How does an antibody grip a surface where oily side chains sit close to charged ones? Covering nonpolar groups is usually favorable, but stripping water from a charge is costly unless a partner takes its place. This site on a putative quinol monooxygenase from Sphingobium poses that problem across helices, strands and loops. All structures here are generated by a model, and all binding effects are predicted from them, not measured.

The target is: MIARHYIIHARQGEEKSVKAGLVELVELARSTPGCRGIDLLHDLDNGCRFFFLETWESVEAHKSAVNPDASALLARLIPLFDGRPEAAYCGKVSTA

The starting antibody Fv is: VH: EVQLLESGGGLVQPGGSLRLSCAASGFTYESWLDSWVRQAPGKGLEWVSAIISVFYLSYYADSVKGRFTISRDNSKNTLYLQMNSLRAEDTAVYYCAKSDRYIDYWGQGTLVTVSS VL: DIQMTQSPSSLSASVGDRVTITCRASQSILDFLNWYQQKPGKAPKLLIYAASSLQSGVPSRFSGSGSGTDFTLTISSLQPEDFATYYCQQHFYGLPTTFGQGTKVEIK

In silico complex, binder last:
Amino acid sequence: MIARHYIIHARQGEEKSVKAGLVELVELARSTPGCRGIDLLHDLDNGCRFFFLETWESVEAHKSAVNPDASALLARLIPLFDGRPEAAYCGKVSTA
Amino acid sequence: EVQLLESGGGLVQPGGSLRLSCAASGFTYESWLDSWVRQAPGKGLEWVSAIISVFYLSYYADSVKGRFTISRDNSKNTLYLQMNSLRAEDTAVYYCAKSDRYIDYWGQGTLVTVSS
Amino acid sequence: DIQMTQSPSSLSASVGDRVTITCRASQSILDFLNWYQQKPGKAPKLLIYAASSLQSGVPSRFSGSGSGTDFTLTISSLQPEDFATYYCQQHFYGLPTTFGQGTKVEIK
Repeated sequence: MIARHYIIHARQGEEKSVKAGLVELVELARSTPGCRGIDLLHDLDNGCRFFFLETWESVEAHKSAVNPDASALLARLIPLFDGRPEAAYCGKVSTA
Repeated sequence: EVQLLESGGGLVQPGGSLRLSCAASGFTYESWLDSWVRQAPGKGLEWVSAIISVFYLSYYADSVKGRFTISRDNSKNTLYLQMNSLRAEDTAVYYCAKSDRYIDYWGQGTLVTVSS
Repeated sequence: DIQMTQSPSSLSASVGDRVTITCRASQSILDFLNWYQQKPGKAPKLLIYAASSLQSGVPSRFSGSGSGTDFTLTISSLQPEDFATYYCQQHFYGLPTTFGQGTKVEIK
């Protein structure tokens, strides 16, 4: 099990639209084969910043995932982002 | 300075294959989108494909779905278009483009001719 | 798909004329509208981005206006080097990104 972590900034003035779109994206994408869950977090100190944390069975499952509805929605949201999202593949280091 | 250079065009028979390359230099940042746009002789501009590498997502025009594959080699800063099952209507100049939010940079194009 | 409709498809004009080209999107694209100039045998050259922002190195006789669905490219005083084909593009507001069919500006 691995995480795919995104940091997403909304364009100023588009925060509500990006939030609503990311909520819908969670609903469409969580059932993708190989996806084990998605957490959408909103930065309490920066209203434009969102954290989109996906859990996947493997890196290969994420890279090869197919979900046309989620991909189509994401394409419509990208223009509303402020800059390129930051992203990483993460492995669990510690569990408390 | 930013430069994009396409290569791999040429004359090919219907049903054949070609692989186009787009080498990028002079970029100090990773682009949002890498894309291919084509222009048939005497015609307008037609989008072919784009890749959004941060999401590992590729998008295709309906006219090329299943026949063309876009890919990127980040270590070489090179964009590719694998074109299979080529048809006469695929004859065009193929441009690569690397895009920020609003601004893109275009290569000078490579000609693909599909003819018997 | 977001359709982009340019008008006119072609026009004839004289040096010094004011030229106006319009572009209409089938749905709102905010300000995600680029204008390009293309001469025969050359790659498209970006003129205007974000509907109204002039690209570096482009003469000030070029201007863009509009937002939402209706956009205009204006050449205030046409020069000999401006005879070309002009394209609008909804610049990745939606995928596929789409271009207008082009407007050919010819010498009268």

Numbering runs sequentially along each chain, not by an antibody scheme. Each variant is built on and compared with the best design so far, the incumbent.

What does heavy-chain Y56Q + R101F do? It gives a poorer predicted binder. In CDR-H2, Tyr56 lies against the target's His62, Lys63 and Tyr89; glutamine keeps Lys63 and hydrogen-bonds to Tyr89 but loses His62. In CDR-H3, Phe101 removes a positive charge near target Arg11 and touches Phe81 and Gly83. Those apparent gains seem insufficient, and the starting design stays.

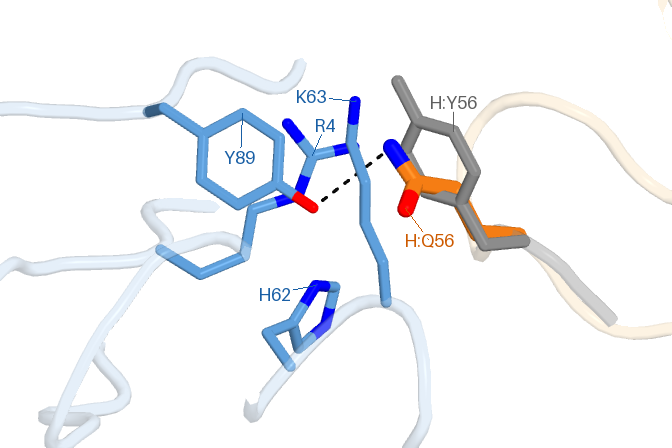
Heavy-chain Y56Q, with the old side chain gray, the new one orange, and target Arg4, His62, Lys63 and Tyr89 blue. In every panel, a dashed line is a polar contact in that particular model; the text goes by what most predictions agree on, which may be fewer bonds.

How does heavy-chain W32F + L33I fare? It outperforms in silico and becomes the incumbent. In CDR-H1, Phe32 keeps tryptophan's contacts with target Ile78, Gly83, Arg84 and Pro85, while heavy-chain Phe55 takes over the contact with target Phe81. Neither residue at position 33 steadily touches the target. A smaller ring may fit more comfortably, though either change could be responsible.

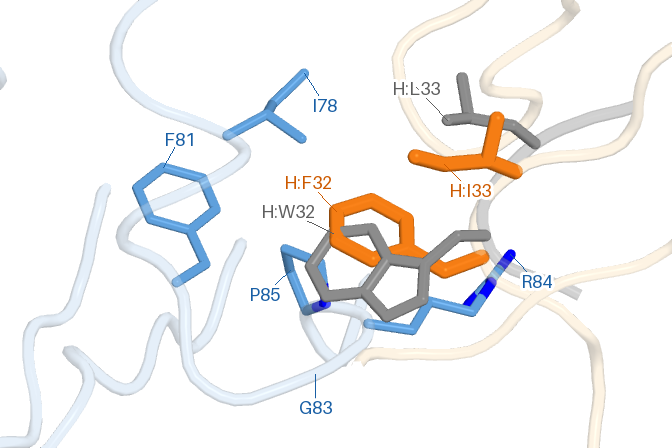
Heavy-chain W32F + L33I beside target Ile78, Phe81, Gly83, Arg84 and Pro85.

What about heavy-chain F55L + Y56F? This variant is far less likely to bind, by the model. Phe55 nestles among target Tyr6, Leu74, Ile78, Phe81 and Pro85, a largely nonpolar patch that leucine may cover poorly, and position 56 loses its hydroxyl. The variant has no reliable modelled placement, so its new contacts are unknown.

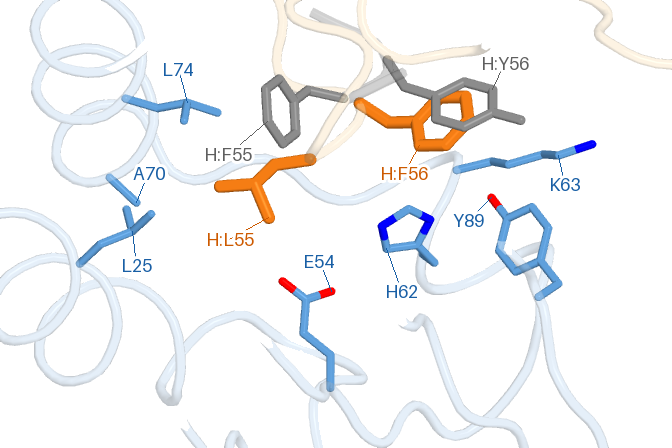
Heavy-chain F55L + Y56F with target residues including His62, Lys63, Leu74 and Tyr89.

Does heavy-chain S53Q + R101K make a difference? Predicted binding is about the same, so the incumbent stays. Ser53 only grazes target Arg84, and glutamine finds no steady partner. Lys101 reproduces arginine's contacts with target Asp82 and Gly83, including the salt bridge to Asp82, suggesting that either positive side chain can serve.

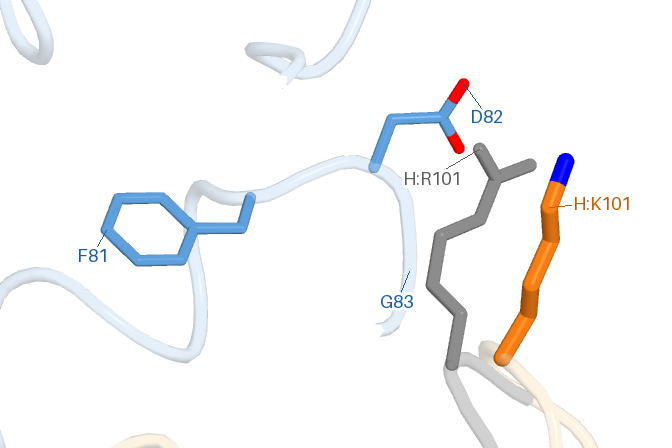
Heavy-chain R101K beside target Phe81, Asp82 and Gly83.

What follows from heavy-chain F32L + Y56N? The pair is expected to reduce affinity sharply. Leu32 retains target Arg84 but lets go of Ile78, Gly83 and Pro85. Asn56 trades packing against target His62 and Lys63 for a hydrogen bond to the Lys63 backbone. Both changes remove a broad, flat ring, and the lost coverage probably matters.

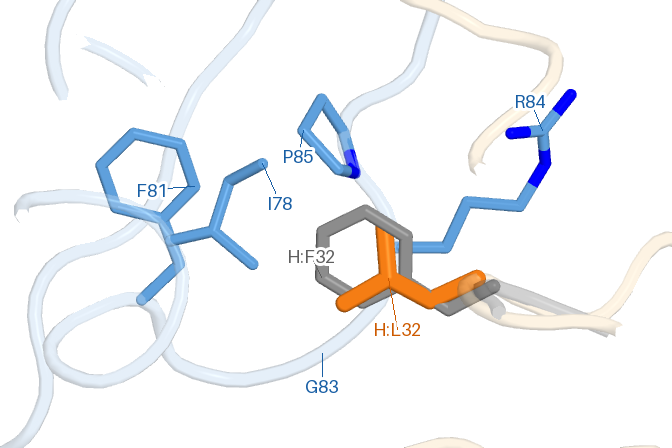
Heavy-chain F32L with target Ile78, Phe81, Gly83, Arg84 and Pro85.

How does heavy-chain V54E + light-chain F32Y compare? It is a much poorer predicted binder. Glu54 keeps valine's backbone hydrogen bond to target Arg4 and adds another to Tyr6, plus a salt bridge to Arg84. In CDR-L1, Tyr32 adds hydrogen bonds to target Arg11 and the Pro79 backbone. Although heavy-chain Glu30 stops packing against Arg84, the contacts do not explain so large a drop.

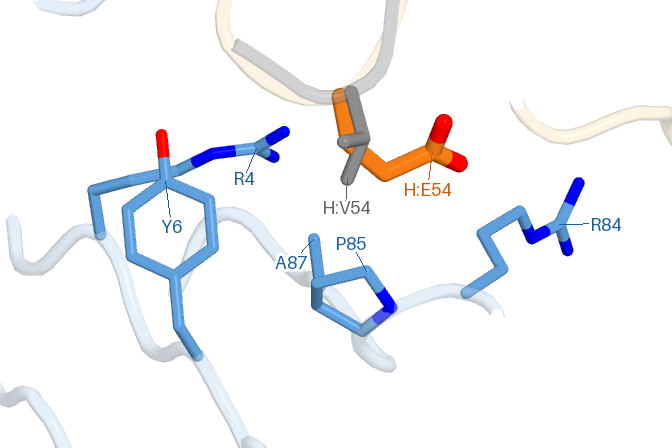
Heavy-chain V54E among target Arg4, Tyr6, Arg84, Pro85 and Ala87.

And heavy-chain V54W + light-chain F32D? It underperforms badly in silico, with no dependable structure for the complex. Tryptophan may be too bulky for valine's place beside target Arg4 and Arg84. Aspartate could in principle pair with target Arg11, but it replaces a ring that rests on both Arg11 and Pro79.

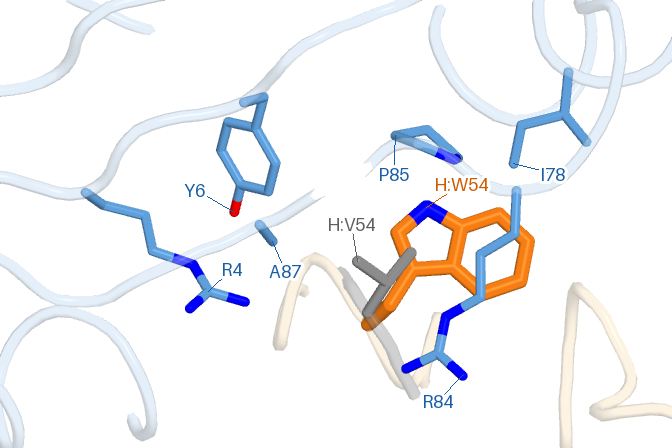
Heavy-chain V54W with target residues including Arg4, Tyr6, Arg84 and Pro85.

What happens with heavy-chain L57V + light-chain F92A? The variant is more likely to bind, by the model, and both changes carry forward. Val57 keeps target Leu74 and releases Ser71, which heavy-chain Tyr59 now leans on. Light-chain position 92, in CDR-L3, is marginal to the interface before and after, while light-chain Phe32 gains target Leu80. Trimming these side chains may let their neighbors settle.

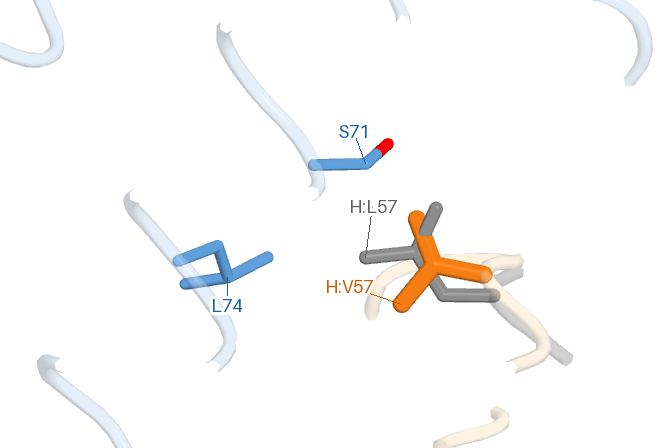
Heavy-chain L57V beside target Ser71 and Leu74.

Where does heavy-chain E30D + V54E land? Far below the incumbent as a predicted binder. Asp30 keeps the salt bridge to target Arg84 but no longer packs against it. Glu54 also pairs with Arg84 while losing valine's packing on target Tyr6, and heavy-chain Phe55 loses target Ile78 and Phe81. Another salt bridge may not repay the cost of partly burying a carboxylate.

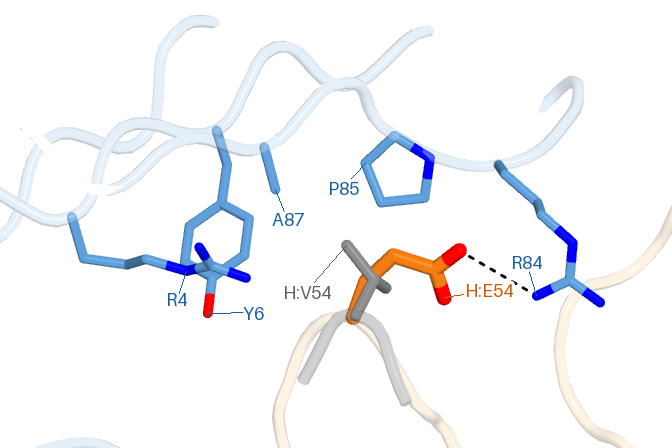
Heavy-chain V54E with target Arg4, Tyr6, Arg84, Pro85 and Ala87.

What is the effect of heavy-chain Y56W + D100Y? It is expected to reduce affinity greatly. Trp56 gives up packing on target His62 and Lys63 for Val66 and a hydrogen bond to the Lys63 backbone. Tyr100 covers target Ile78, Gly83, Arg84 and Pro85, where aspartate made little contact. But the antibody shifts: heavy-chain Phe32 leaves Gly83 and Arg84, and heavy-chain Glu30 loses its salt bridge. The larger side chains may displace established partners.

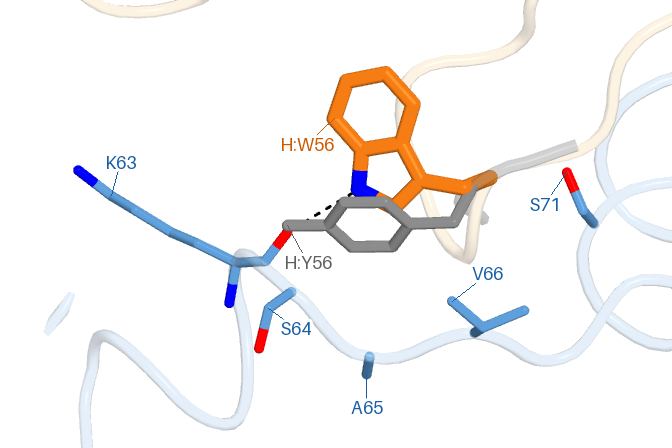
Heavy-chain Y56W near target Lys63, Val66 and Ser71, with the old binder laid onto the new pose.

How about heavy-chain F55V + light-chain F32W? By the model, binding becomes far less likely, and no trustworthy arrangement emerges. Valine probably cannot span the patch around target Tyr6, Leu74 and Phe81 as phenylalanine does. The light-chain ring also grows at a position that touched target Arg11, Pro79 and Leu80, and may share the blame.

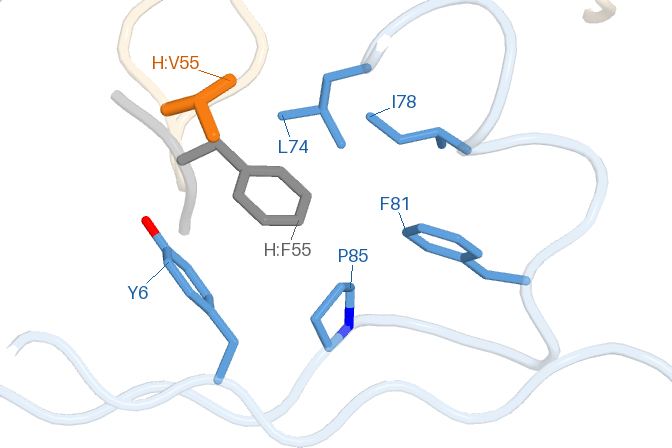
Heavy-chain F55V with target Tyr6, Leu74, Ile78, Phe81 and Pro85.

What comes of heavy-chain F55N + light-chain G94R? This is a far poorer predicted binder that cannot be placed with confidence. Asparagine offers a small polar amide to the oily patch that held Phe55. Arginine adds bulk and charge where Gly94 skims target Ala75 and Pro79. Either could disrupt the fit.

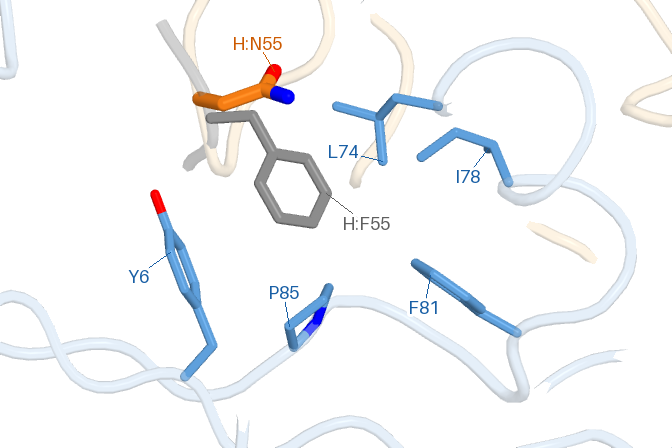
Heavy-chain F55N, laid onto the earlier design's pose, with target Tyr6, Leu74, Ile78, Phe81 and Pro85.

How does heavy-chain I33A + V54I perform? It underperforms in silico. Ala33 gives up a faint contact with target Ile78. Ile54 preserves the backbone hydrogen bonds to target Arg4 and Tyr6, but its packing moves from Tyr6 and Arg84 to Pro85, Glu86 and Ala87. Heavy-chain Phe32, Ile52 and Phe55 also lose some contact, so even modest changes in size may unsettle this cluster.

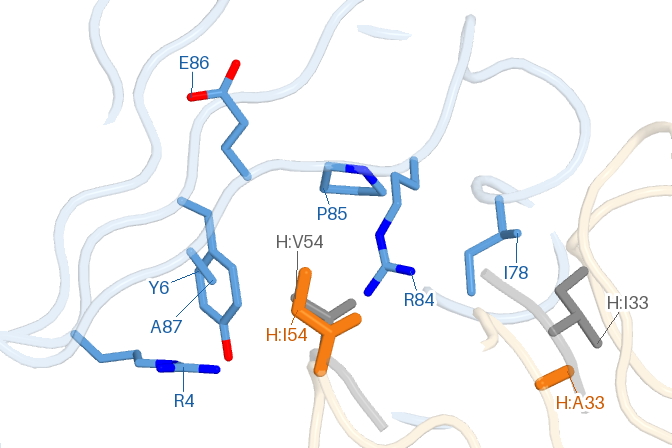
Heavy-chain I33A + V54I with target residues including Tyr6, Ile78, Arg84, Glu86 and Ala87.

What does heavy-chain F32S + light-chain A50T bring? A large expected reduction in affinity. Phe32 spans target Ile78, Phe81, Gly83, Arg84 and Pro85, whereas serine merely brushes Gly83 and Arg84. In CDR-L2, position 50 loses only a glancing contact with target Arg11, so the missing ring is the likelier cause, though it is not isolated here.

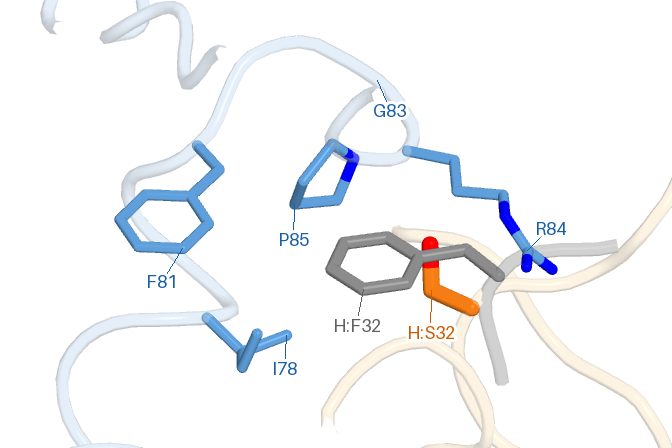
Heavy-chain F32S beside target Ile78, Phe81, Gly83, Arg84 and Pro85.

And heavy-chain V54L + Y56S? The model makes it much less likely to bind. Leu54 holds the backbone hydrogen bonds but exchanges target Arg84 for Pro85 and Ala87, while Ser56 keeps target Lys63 and loses His62. Salt bridges also vanish between heavy-chain Arg101 and target Asp82, and between light-chain Asp31 and target Arg11, suggesting that the disturbance spreads beyond CDR-H2.

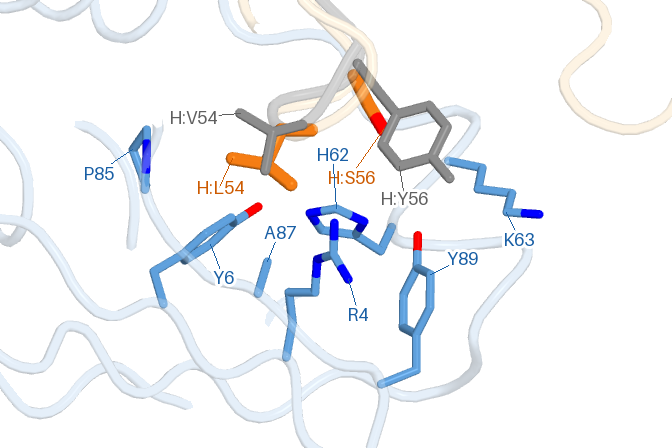
Heavy-chain V54L + Y56S with target residues including Tyr6, His62, Lys63, Pro85 and Ala87.

What about heavy-chain I52L + heavy-chain R101K + light-chain H91Y? This is a better predicted binder and the new incumbent. Leu52 keeps target Ile78, although heavy-chain Phe55 loses it, and Lys101 maintains the salt bridge to target Asp82. Tyr91 rests against target Pro79, which histidine hardly reached. Aromatic rings pair well with proline, making that a plausible contributor, but the changes are only tested together.

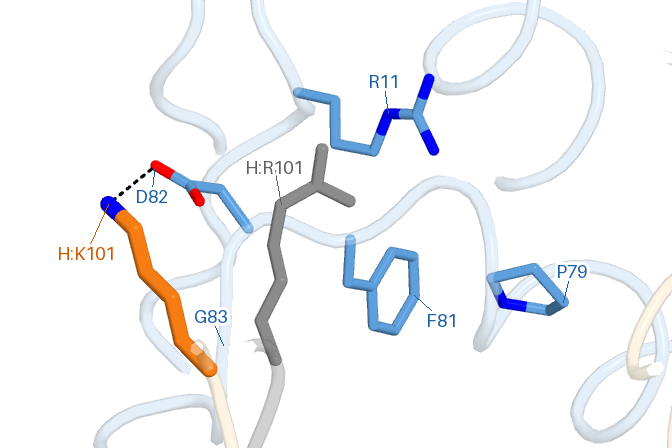
Heavy-chain R101K with target Arg11, Pro79, Phe81, Asp82 and Gly83.

How does light-chain L95P + P96K fare? It is expected to enhance affinity, and both changes are kept. Leu95 scarcely reaches target Ala75, whereas Pro95 sits against Ala75 and Ile78. Position 96 goes from no steady contact to grazing Ala75. Light-chain Gly94 gains a backbone-to-backbone hydrogen bond with Ala75, and heavy-chain Leu52 picks up target Leu74. Moving the proline may shape CDR-L3 to suit the helix.

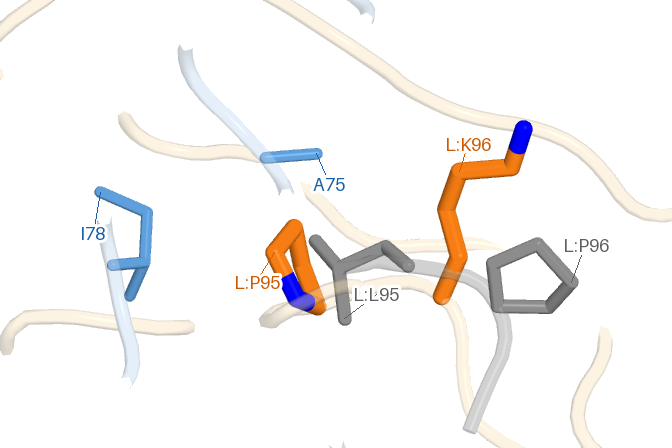
Light-chain L95P + P96K beside target Ala75 and Ile78.

That variant is the best overall, a far better predicted binder than the start, with a confidently modelled interface. It carries heavy-chain W32F + L33I + I52L + L57V + R101K and light-chain H91Y + F92A + L95P + P96K.

Its sequence is: VH: EVQLLESGGGLVQPGGSLRLSCAASGFTYESFIDSWVRQAPGKGLEWVSAILSVFYVSYYADSVKGRFTISRDNSKNTLYLQMNSLRAEDTAVYYCAKSDKYIDYWGQGTLVTVSS VL: DIQMTQSPSSLSASVGDRVTITCRASQSILDFLNWYQQKPGKAPKLLIYAASSLQSGVPSRFSGSGSGTDFTLTISSLQPEDFATYYCQQYAYGPKTTFGQGTKVEIK

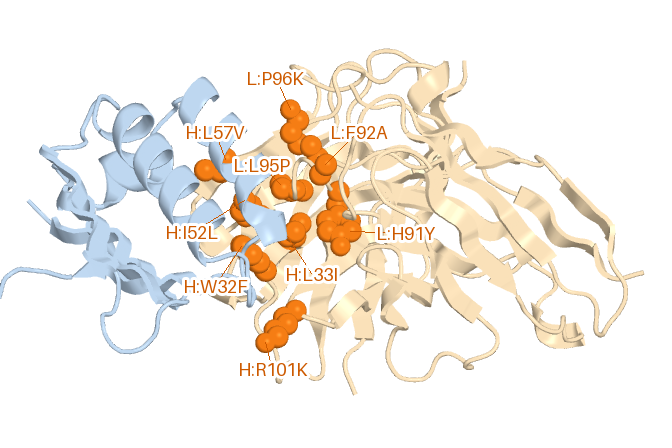
The whole final complex, with the target pale blue, the binder pale orange and side chains that differ from the start as orange spheres.

What does this target want? Because changes always come in groups, preferences at single positions are inferences. The predictions favor an aromatic core on the heavy chain: Phe32 across target Ile78 and the loop from Phe81 to Pro85, Phe55 against Tyr6, Leu74, Phe81 and Pro85, and Tyr56 against His62, Lys63 and Tyr89. Among these rings they favor compact Val54, whose backbone hydrogen-bonds to target Arg4.

Around that core, the favored design matches charges, with heavy-chain Glu30 facing target Arg84 and lysine (or arginine) at heavy-chain 101 facing Asp82. It covers the target's helical surface from Ser71 to Pro79 with heavy-chain Leu52 and Tyr59 and light-chain Phe32, Tyr91 and Pro95, while light-chain Gly94 supplies a backbone hydrogen bond.

The predictions disfavor nonaromatic residues at heavy-chain 32 and 55, replacements for heavy-chain Tyr56, larger or acidic side chains at heavy-chain 54, and bulk that shifts the antibody. Extra hydrogen bonds and salt bridges alone do not ensure a better predicted binder. The modelled gains come from keeping the core aromatic and refining the fit around it.